Mutational analysis of a nanobody against a Clp protease subunit

The site on the ATP-dependent Clp protease proteolytic subunit from Hyphomicrobiales poses a mixed chemical problem. Its helices expose valine, isoleucine and leucine side chains alongside acidic and basic ones, so a binder must cover a nonpolar surface while accommodating charges of both signs. The binder here is a 125-residue nanobody. All structures are computed, and every effect on binding is a prediction rather than a measurement.

Target sequence: MDELPPYVISGDRGGRVIERVNTALDVADSGRLVRIEGLCASACTVYLALTRVNRVCLGPGAVLAFHQTTDIKTGKTNPKANRIVLSLYPASVQNWIKARGGLTAKLLVMDFAEARKHVRVCP

Starting nanobody: QVQLVESGGGSVQAGGSLRLSCAASGSIDDIVIMGWFRQAPGKEREGVAALNLFINRTYYANSVKGRFTVSLDNAKNTVYLQMNSLKPEDTALYYCAAVENFTVFALRPDKYDYWGQGTQVTVSA

Predicted structure:
């Protein structure tokens, strides 16, 4: 059985949420481990859904940055998408975000020291 | 609240086809995943097929892949299960289910909150 190389995130400022969720699921289905080794912001944070299948881990340089989703054409928030995206995170991450006002336009930053409380560190 | 009504069950000979329908009504705007489950006598309920509406992604149990197809009619808020090449082993009570939360485990029944009453499918040899 061949092991696939890890899927390394060293700097990802986000993008389209639906596309990123499908990418995360495809990576998990392939058996690859997602290693967050740098900035993982906005849509990138949907990779945290893979905690549930033990397919994501943090390197020491990991920084997680959360904010609300927006329609890329209008810049307006989408409450349904925000609710769904929040539900992708581990329960402890959801609580951490809620305690700080939830997903809003304000960027919530979780450095490695905090992030490792919620997501395992890469071997 | 969400109401789910299945239809299209019945008896068919092996090799035949059936199409199940699941009409969703009520507070359906927040549904994220709709799925088909089945339960044969003496067995646990198992996932058959599911459709994640947020990301437009389908899921199938290995035992039905290539034979069953899940699809959506948005205008009617109806999910279909097209079942081809039916086998006696497909005999079961088939349930439609829905959930408002995203899950990576779309074929697990414990992830679903809303359930229909079920429709019987019987496949004779």
């Amino acid at each position: 059985m061949d092991e696939l190389p890890p899927y390394v995130i060293s700097g990802d400022r986000g993008g389209r949420v639906i596309e990123r969720v499908n990418t995360a699921l495809d990576v998990a289905d392939s058996g690859r481990l997602v290693r967050i080794e740098g900035l993982c912001a906005s849509a990138c944070t949907v990779y945290l859904a893979l905690t549930r299948v033990n397919r994501v881990c943090l390197g020491p340089g990991a920084v997680l940055a959360f904010h609300q989703t927006t329609d890329i054409k209008t810049g307006k928030t989408n409450p349904k998408a925000n609710r769904i995206v929040l539900s992708l995170y581990p329960a402890s991450v959801q609580n951490w975000i809620k305690a700080r006002g939830g997903l809003t336009a304000k960027l919530l930053v979780m450095d490695f020291a905090e992030a490792r409380k919620h997501v395992r560190v890469c071997p | 609240q969400v109401q789910l009504v299945e239809s299209g069950g019945g008896s068919v000979q092996a090799g035949g086809s059936l199409r199940l329908s699941c009409a969703a009504s009520g507070s359906i705007d927040d549904i994220v995943i709709m799925g088909w489950f089945r339960q044969a006598p003496g067995k646990e309920r198992e996932g058959v097929a599911a459709l994640n509406l947020f990301i437009n992604r389908t899921y199938y149990a290995n035992s039905v892949k290539g034979r069953f197809t899940v699809s959506l009619d948005n205008a009617k808020n109806t999910v279909y299960l097209q079942m081809n090449s039916l086998k006696p082993e497909d005999t079961a009570l088939y349930y439609c289910a829905a959930v408002e939360n995203f899950t990576v485990f779309a074929l697990r029944p414990d992830k679903y909150d809303y359930w229909g009453q079920g429709t019987q499918v019987t496949v004779s040899a």

Residues are numbered sequentially along each chain, not by an antibody scheme. All mutations are in the nanobody, and each variant is built on the current lead, initially the starting design.

The first variant is F54L+I55K+F102S+V104L. In CDR2, Phe54 rests against target Val17, Ala81 and Ile84, while Ile55 contacts target Ile18, Val21 and Asn22, with a backbone hydrogen bond to Asn22. In CDR3, Phe102 covers target Val21, Ile84 and Leu88, and Val104 meets target Leu25. Following these mutations, the target is predicted to be bound far more weakly. No reliable complex emerges. Removing two aromatic rings and putting a charge beside nonpolar residues probably undermines the hydrophobic core.

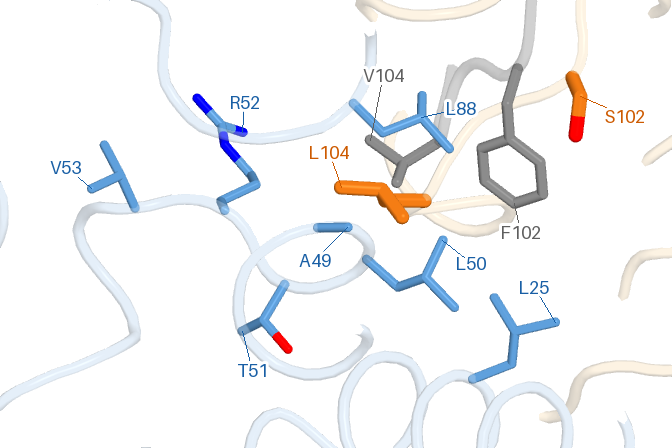
V104L and F102S near target Leu25, Val53 and Leu88, with old side chains gray, new ones orange and target residues blue. Each close-up shows one of several predicted models, with close polar atoms joined by dashes; a bond that most other predictions lack is treated as absent in the text.

D29I+D30A+Y59R+V104T involves all three loops. Binder Asp29 and Asp30, in CDR1, make backbone hydrogen bonds to target Lys80 and Arg83, respectively, and Asp30 also forms a salt bridge with Arg83. Binder Tyr59 in CDR2 grazes target Leu25, which Val104 contacts more fully. The combination is likely a major setback, and its binding geometry is uncertain. Lost charge complementarity or a hydroxyl beside Leu25 could be responsible.

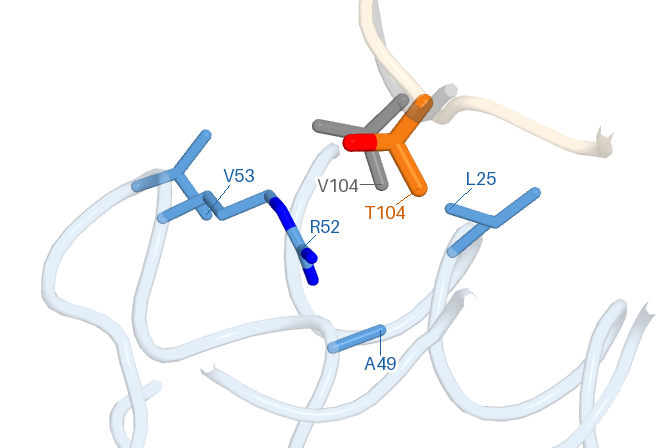
V104T laid onto the earlier design's pose, near target Leu25, Ala49, Arg52 and Val53.

I31D+Y59D replaces two peripheral residues, Ile31 in CDR1, which brushes target Lys80, and Tyr59, at the edge of target Leu25. Predicted affinity is severely compromised. Binder Asp31 gains a salt bridge to Lys80, but binder Asp59 sits close to the like charge of target Asp29. The binder also loses its Asp29 hydrogen bond to Lys80, its Asp30 salt bridge to Arg83 and its Val32 contact with target Ile84. Repulsion and a disturbed CDR1 appear to outweigh the new ion pair.

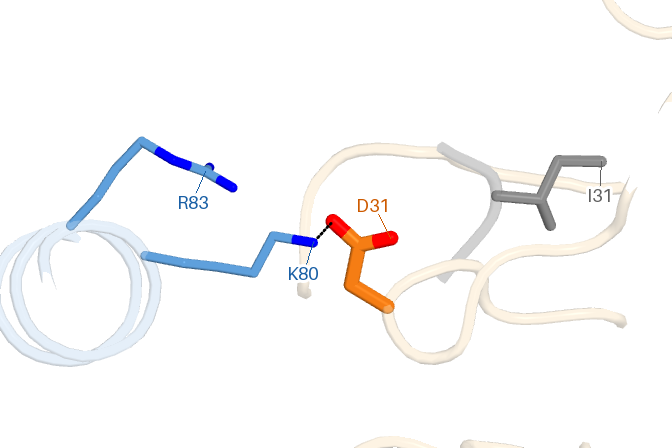
I31D near target Lys80 and Arg83, with the old binder laid onto the new pose.

F54Y+V104Q alters the ring that meets target Val17, Ala81 and Ile84 and the valine on target Leu25. Modeling suggests that the pair greatly loosens binding relative to the current lead, and it yields no dependable placement. Both mutations bring polar groups to nonpolar surfaces, where shedding water may cost more than it returns.

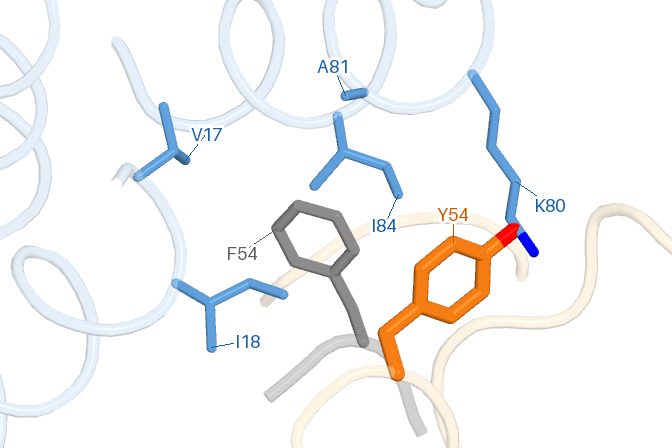
F54Y laid onto the earlier design's pose, near target Val17, Ile18, Ala81 and Ile84.

F54V+V104T changes the same two hydrophobic contacts, using β-branched residues. This variant is likely a much poorer binder than the current lead, again without a well-defined complex. Valine offers much less surface than phenylalanine, and threonine adds polarity near target Leu25. Either could account for the result, and the starting design remains the lead.

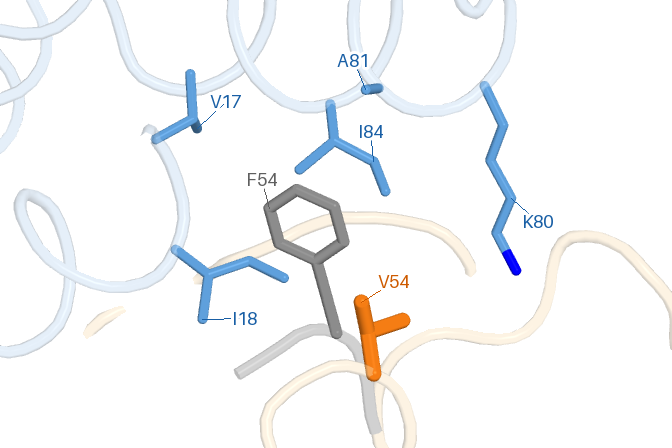
F54V laid onto the earlier design's pose, near target Val17, Ile18, Ala81 and Ile84.

F54W+E100V+F105L combines another replacement of Phe54 with two in CDR3. There, Glu100 makes a backbone hydrogen bond to target Arg83, and Phe105 lies against target Arg52 and Val53. With these mutations in place, the nanobody is expected to bind better. Trp54 gives up target Ala81 but keeps Val17 and Ile84 and adds Ile18, Val21 and Val85. Val100 retains the backbone bond, and Leu105 keeps only Val53. Binder Asn101 and Phe102 gain a contact and a backbone hydrogen bond, respectively, with target Ser87, and Val104 reaches target Ala49, although the Asp30 salt bridge disappears. Wider nonpolar coverage by the indole is a plausible, though not isolated, cause. All three mutations are carried forward.

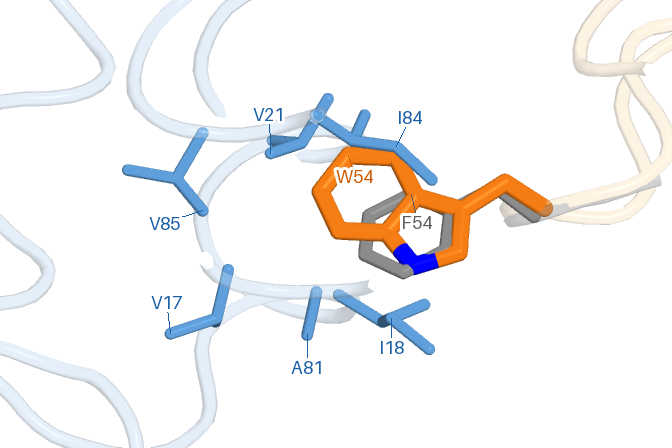
F54W among target Val17, Ile18, Val21, Ala81, Ile84 and Val85.

V99I+K111E changes two CDR3 residues that have no persistent contact with the target. Following this pair, the target is predicted to be bound better than by the current lead. Glu111 forms a salt bridge with target Arg52, while Ile99 stays out of contact and Phe102 loses target Ile84. Reversing the charge near an arginine is the more evident explanation, although Ile99 might influence the loop's shape. This variant becomes the lead.

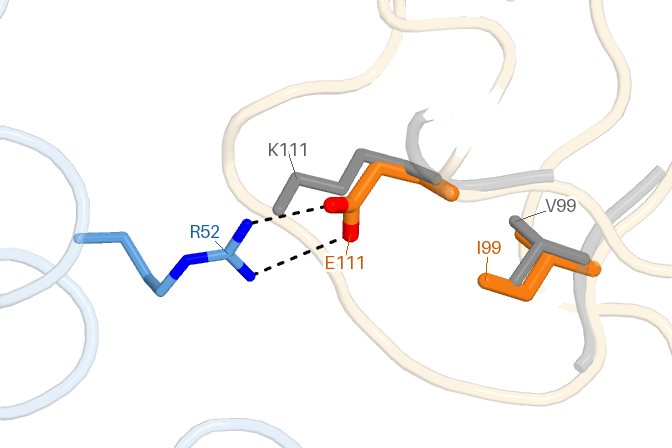
K111E and V99I, shown with target Arg52.

I31T+W54Y+F102M+L105I replaces Ile31 at the fringe of target Lys80, Trp54 on its broad nonpolar patch, and Leu105 on target Val53. It also replaces Phe102, which now contacts target Val21 and Leu88 and bonds to Ser87. The set is likely a large step backward, and the nanobody cannot be placed with certainty. A smaller, more polar ring at 54 and a flexible chain at 102 may fill the hydrophobic surface poorly.

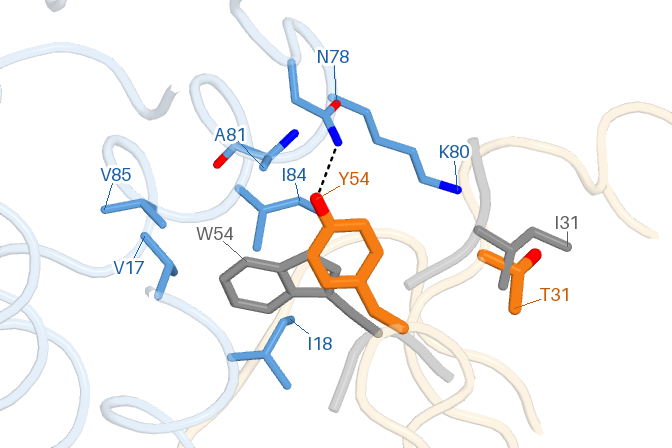
W54Y and I31T near target Val17, Ile18, Lys80, Ile84 and Val85.

D29W+I55T+R57S+F102L affects binder Asp29 at target Lys80, Ile55 at Ile18, Val21 and Asn22, and Phe102 at Val21 and Leu88. It also replaces Arg57 in CDR2, which hydrogen-bonds to target Asn22, lies along Leu25 and forms salt bridges with target Asp26 and Asp29. Computed affinity falls sharply, and no credible pose results. Serine can supply neither the reach nor the charge of arginine, but the other mutations may contribute as well.

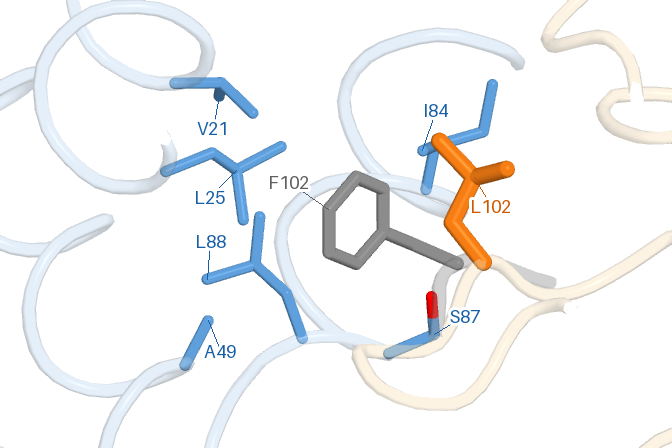
F102L laid onto the earlier design's pose, near target Val21, Ile84, Ser87 and Leu88.

D29G+D30Y+I31M+R57H rewrites the CDR1 stretch facing target Lys80 and Arg83, along with the arginine paired with target Asp26 and Asp29. The models suggest much looser binding than for the current lead and leave the interface unresolved. Histidine, being shorter and mostly neutral, is unlikely to sustain the salt bridges, and glycine may make CDR1 more mobile.

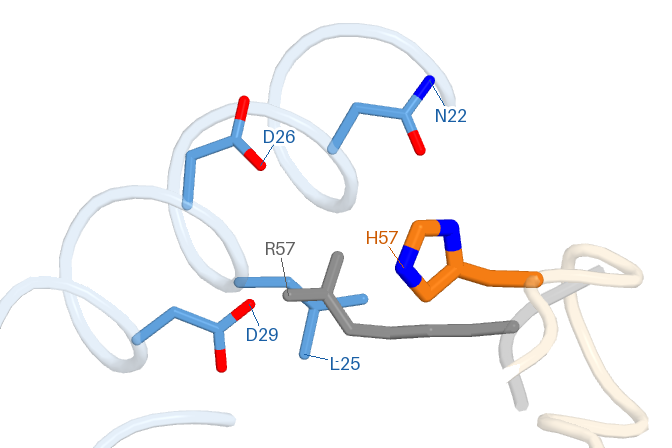
R57H near target Asn22, Leu25, Asp26 and Asp29.

I28V+D30N+M34V+N101K includes two CDR1 residues, Ile28 and Met34, with no lasting target contact. Binder Asp30 has a backbone hydrogen bond to target Arg83, and Asn101 hydrogen-bonds to Arg83 and touches Ser87. The variant is likely a better binder than the current lead. Asn30 preserves the backbone bond, Lys101 only skims Ser87, and neither valine engages the target. These contacts do not explain the gain. All four mutations are retained.

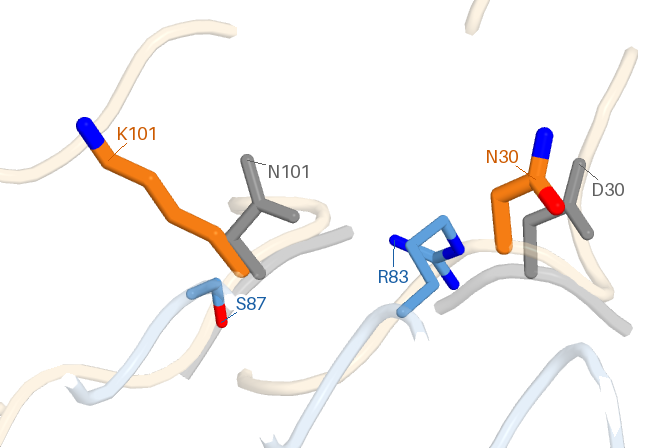
N101K and D30N near target Arg83 and Ser87.

Y59D+F102L replaces the tyrosine bordering target Leu25 and the phenylalanine on target Val21 and Leu88. With both in place, the nanobody is expected to bind far worse. Leu102 keeps those contacts and the Ser87 backbone bond and adds target Ile84, but binder Asp59 again approaches target Asp29. Trp54 shifts toward target Ala81 and away from Val85 and Leu88, a further contact it has in the lead. Val104 gains target Ala28, and Asn30 loses its bond to Arg83. Because both Asp59 variants show the same like-charge approach and fare poorly, repulsion is the leading suspect.

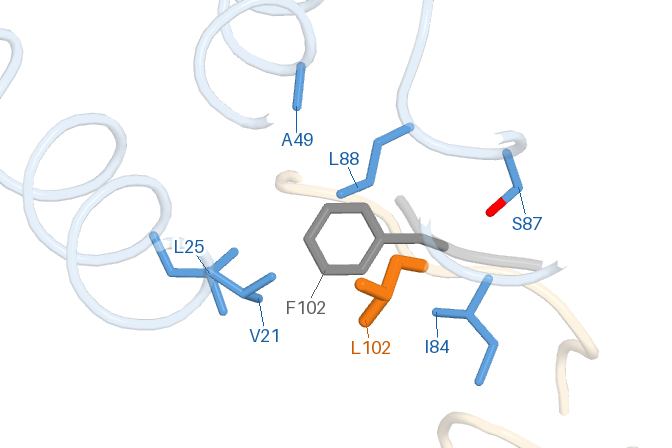
F102L near target Val21, Ile84, Ser87 and Leu88.

R57H+T103I+E111G replaces Arg57, the partner of target Asp26 and Asp29, and Glu111, the partner of target Arg52. Thr103 in CDR3 only grazes Arg52. Following these mutations, the target is predicted to be bound much less well, with no trustworthy pose. Removing charge pairs on both sides of the interface probably deprives the nanobody of anchors that orient it.

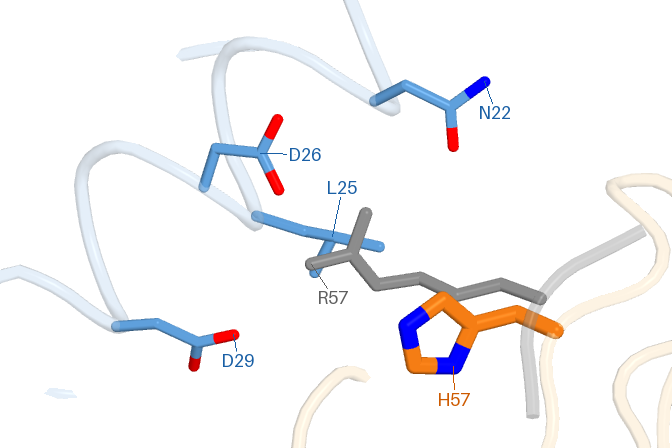
R57H beside target Asn22, Leu25, Asp26 and Asp29.

N30D+W54F+E111N restores two starting residues and neutralizes a third position. In the lead, Asn30 bonds to target Arg83, Trp54 spans the nonpolar patch from target Val17 to Leu88, and Glu111 pairs with target Arg52. The combination is likely a setback, though not a drastic one. Asp30 keeps the backbone bond, and Asn111 makes a hydrogen bond in place of the salt bridge. Phe54 holds target Val17, Ile18 and Ile84 and gains Ala81, but loses Val21, Val85 and Leu88, while Phe102 regains Ile84. Reduced coverage and a weaker link to Arg52 fit the decline, and the lead is unchanged.

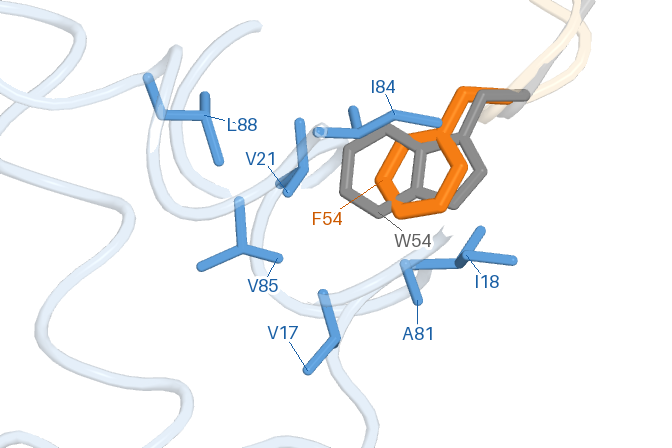
W54F among target Val17, Ile18, Val21, Ala81, Ile84, Val85 and Leu88.

V32W+F102L changes Val32 in CDR1, which rests on target Ile84, and Phe102, on target Val21 and Leu88. Predicted affinity is heavily compromised, and no convincing complex forms. Leucine at 102 keeps its contacts in the Y59D+F102L variant, so crowding by Trp32 is a reasonable inference. However, every Leu102 variant fares poorly, and the leucine may share the blame.

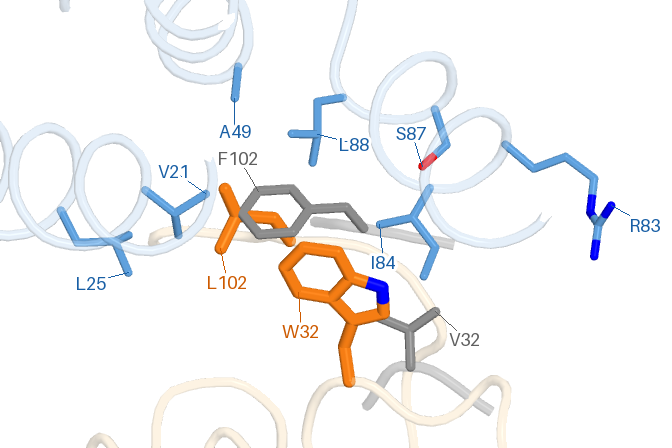
F102L and V32W near target Val21, Arg83, Ile84 and Leu88.

The best design overall carries I28V+D30N+M34V+F54W+V99I+E100V+N101K+F105L+K111E. It is predicted to bind far better than the starting nanobody, and its interface is modeled with confidence.

Final nanobody: QVQLVESGGGSVQAGGSLRLSCAASGSVDNIVIVGWFRQAPGKEREGVAALNLWINRTYYANSVKGRFTVSLDNAKNTVYLQMNSLKPEDTALYYCAAIVKFTVLALRPDEYDYWGQGTQVTVSA

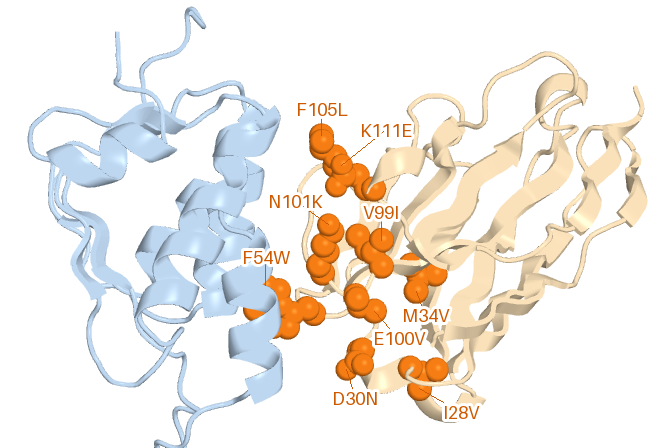
The final complex, with the target pale blue, the binder pale orange and side chains that differ from the start as orange spheres.

The predictions favor a hydrophobic center flanked by matched charges, with the caveat that no mutation is tested alone. At the center, binder position 54 does best with tryptophan, which covers target Val17, Ile18, Val21, Ile84, Val85 and Leu88. Binder Ile55 and Phe102 complete the cover around target Val21, and a compact Val32 meets target Ile84. Aliphatic Val104 and Leu105 suit the surface formed by target Leu25, Ala49 and Val53.

At the edges, the models favor arginine at binder position 57 for target Asp26 and Asp29, and glutamate at 111 for target Arg52. Binder positions 29, 30 and 100 hold target Lys80 and Arg83 through backbone hydrogen bonds, and acidic side chains appear dispensable at 30 and 100. The changes to avoid, by these predictions, are an acid at 59, loss of Arg57 or Phe102, smaller or more polar residues at 54 and 55, polar residues at 104, and a bulky ring at 32.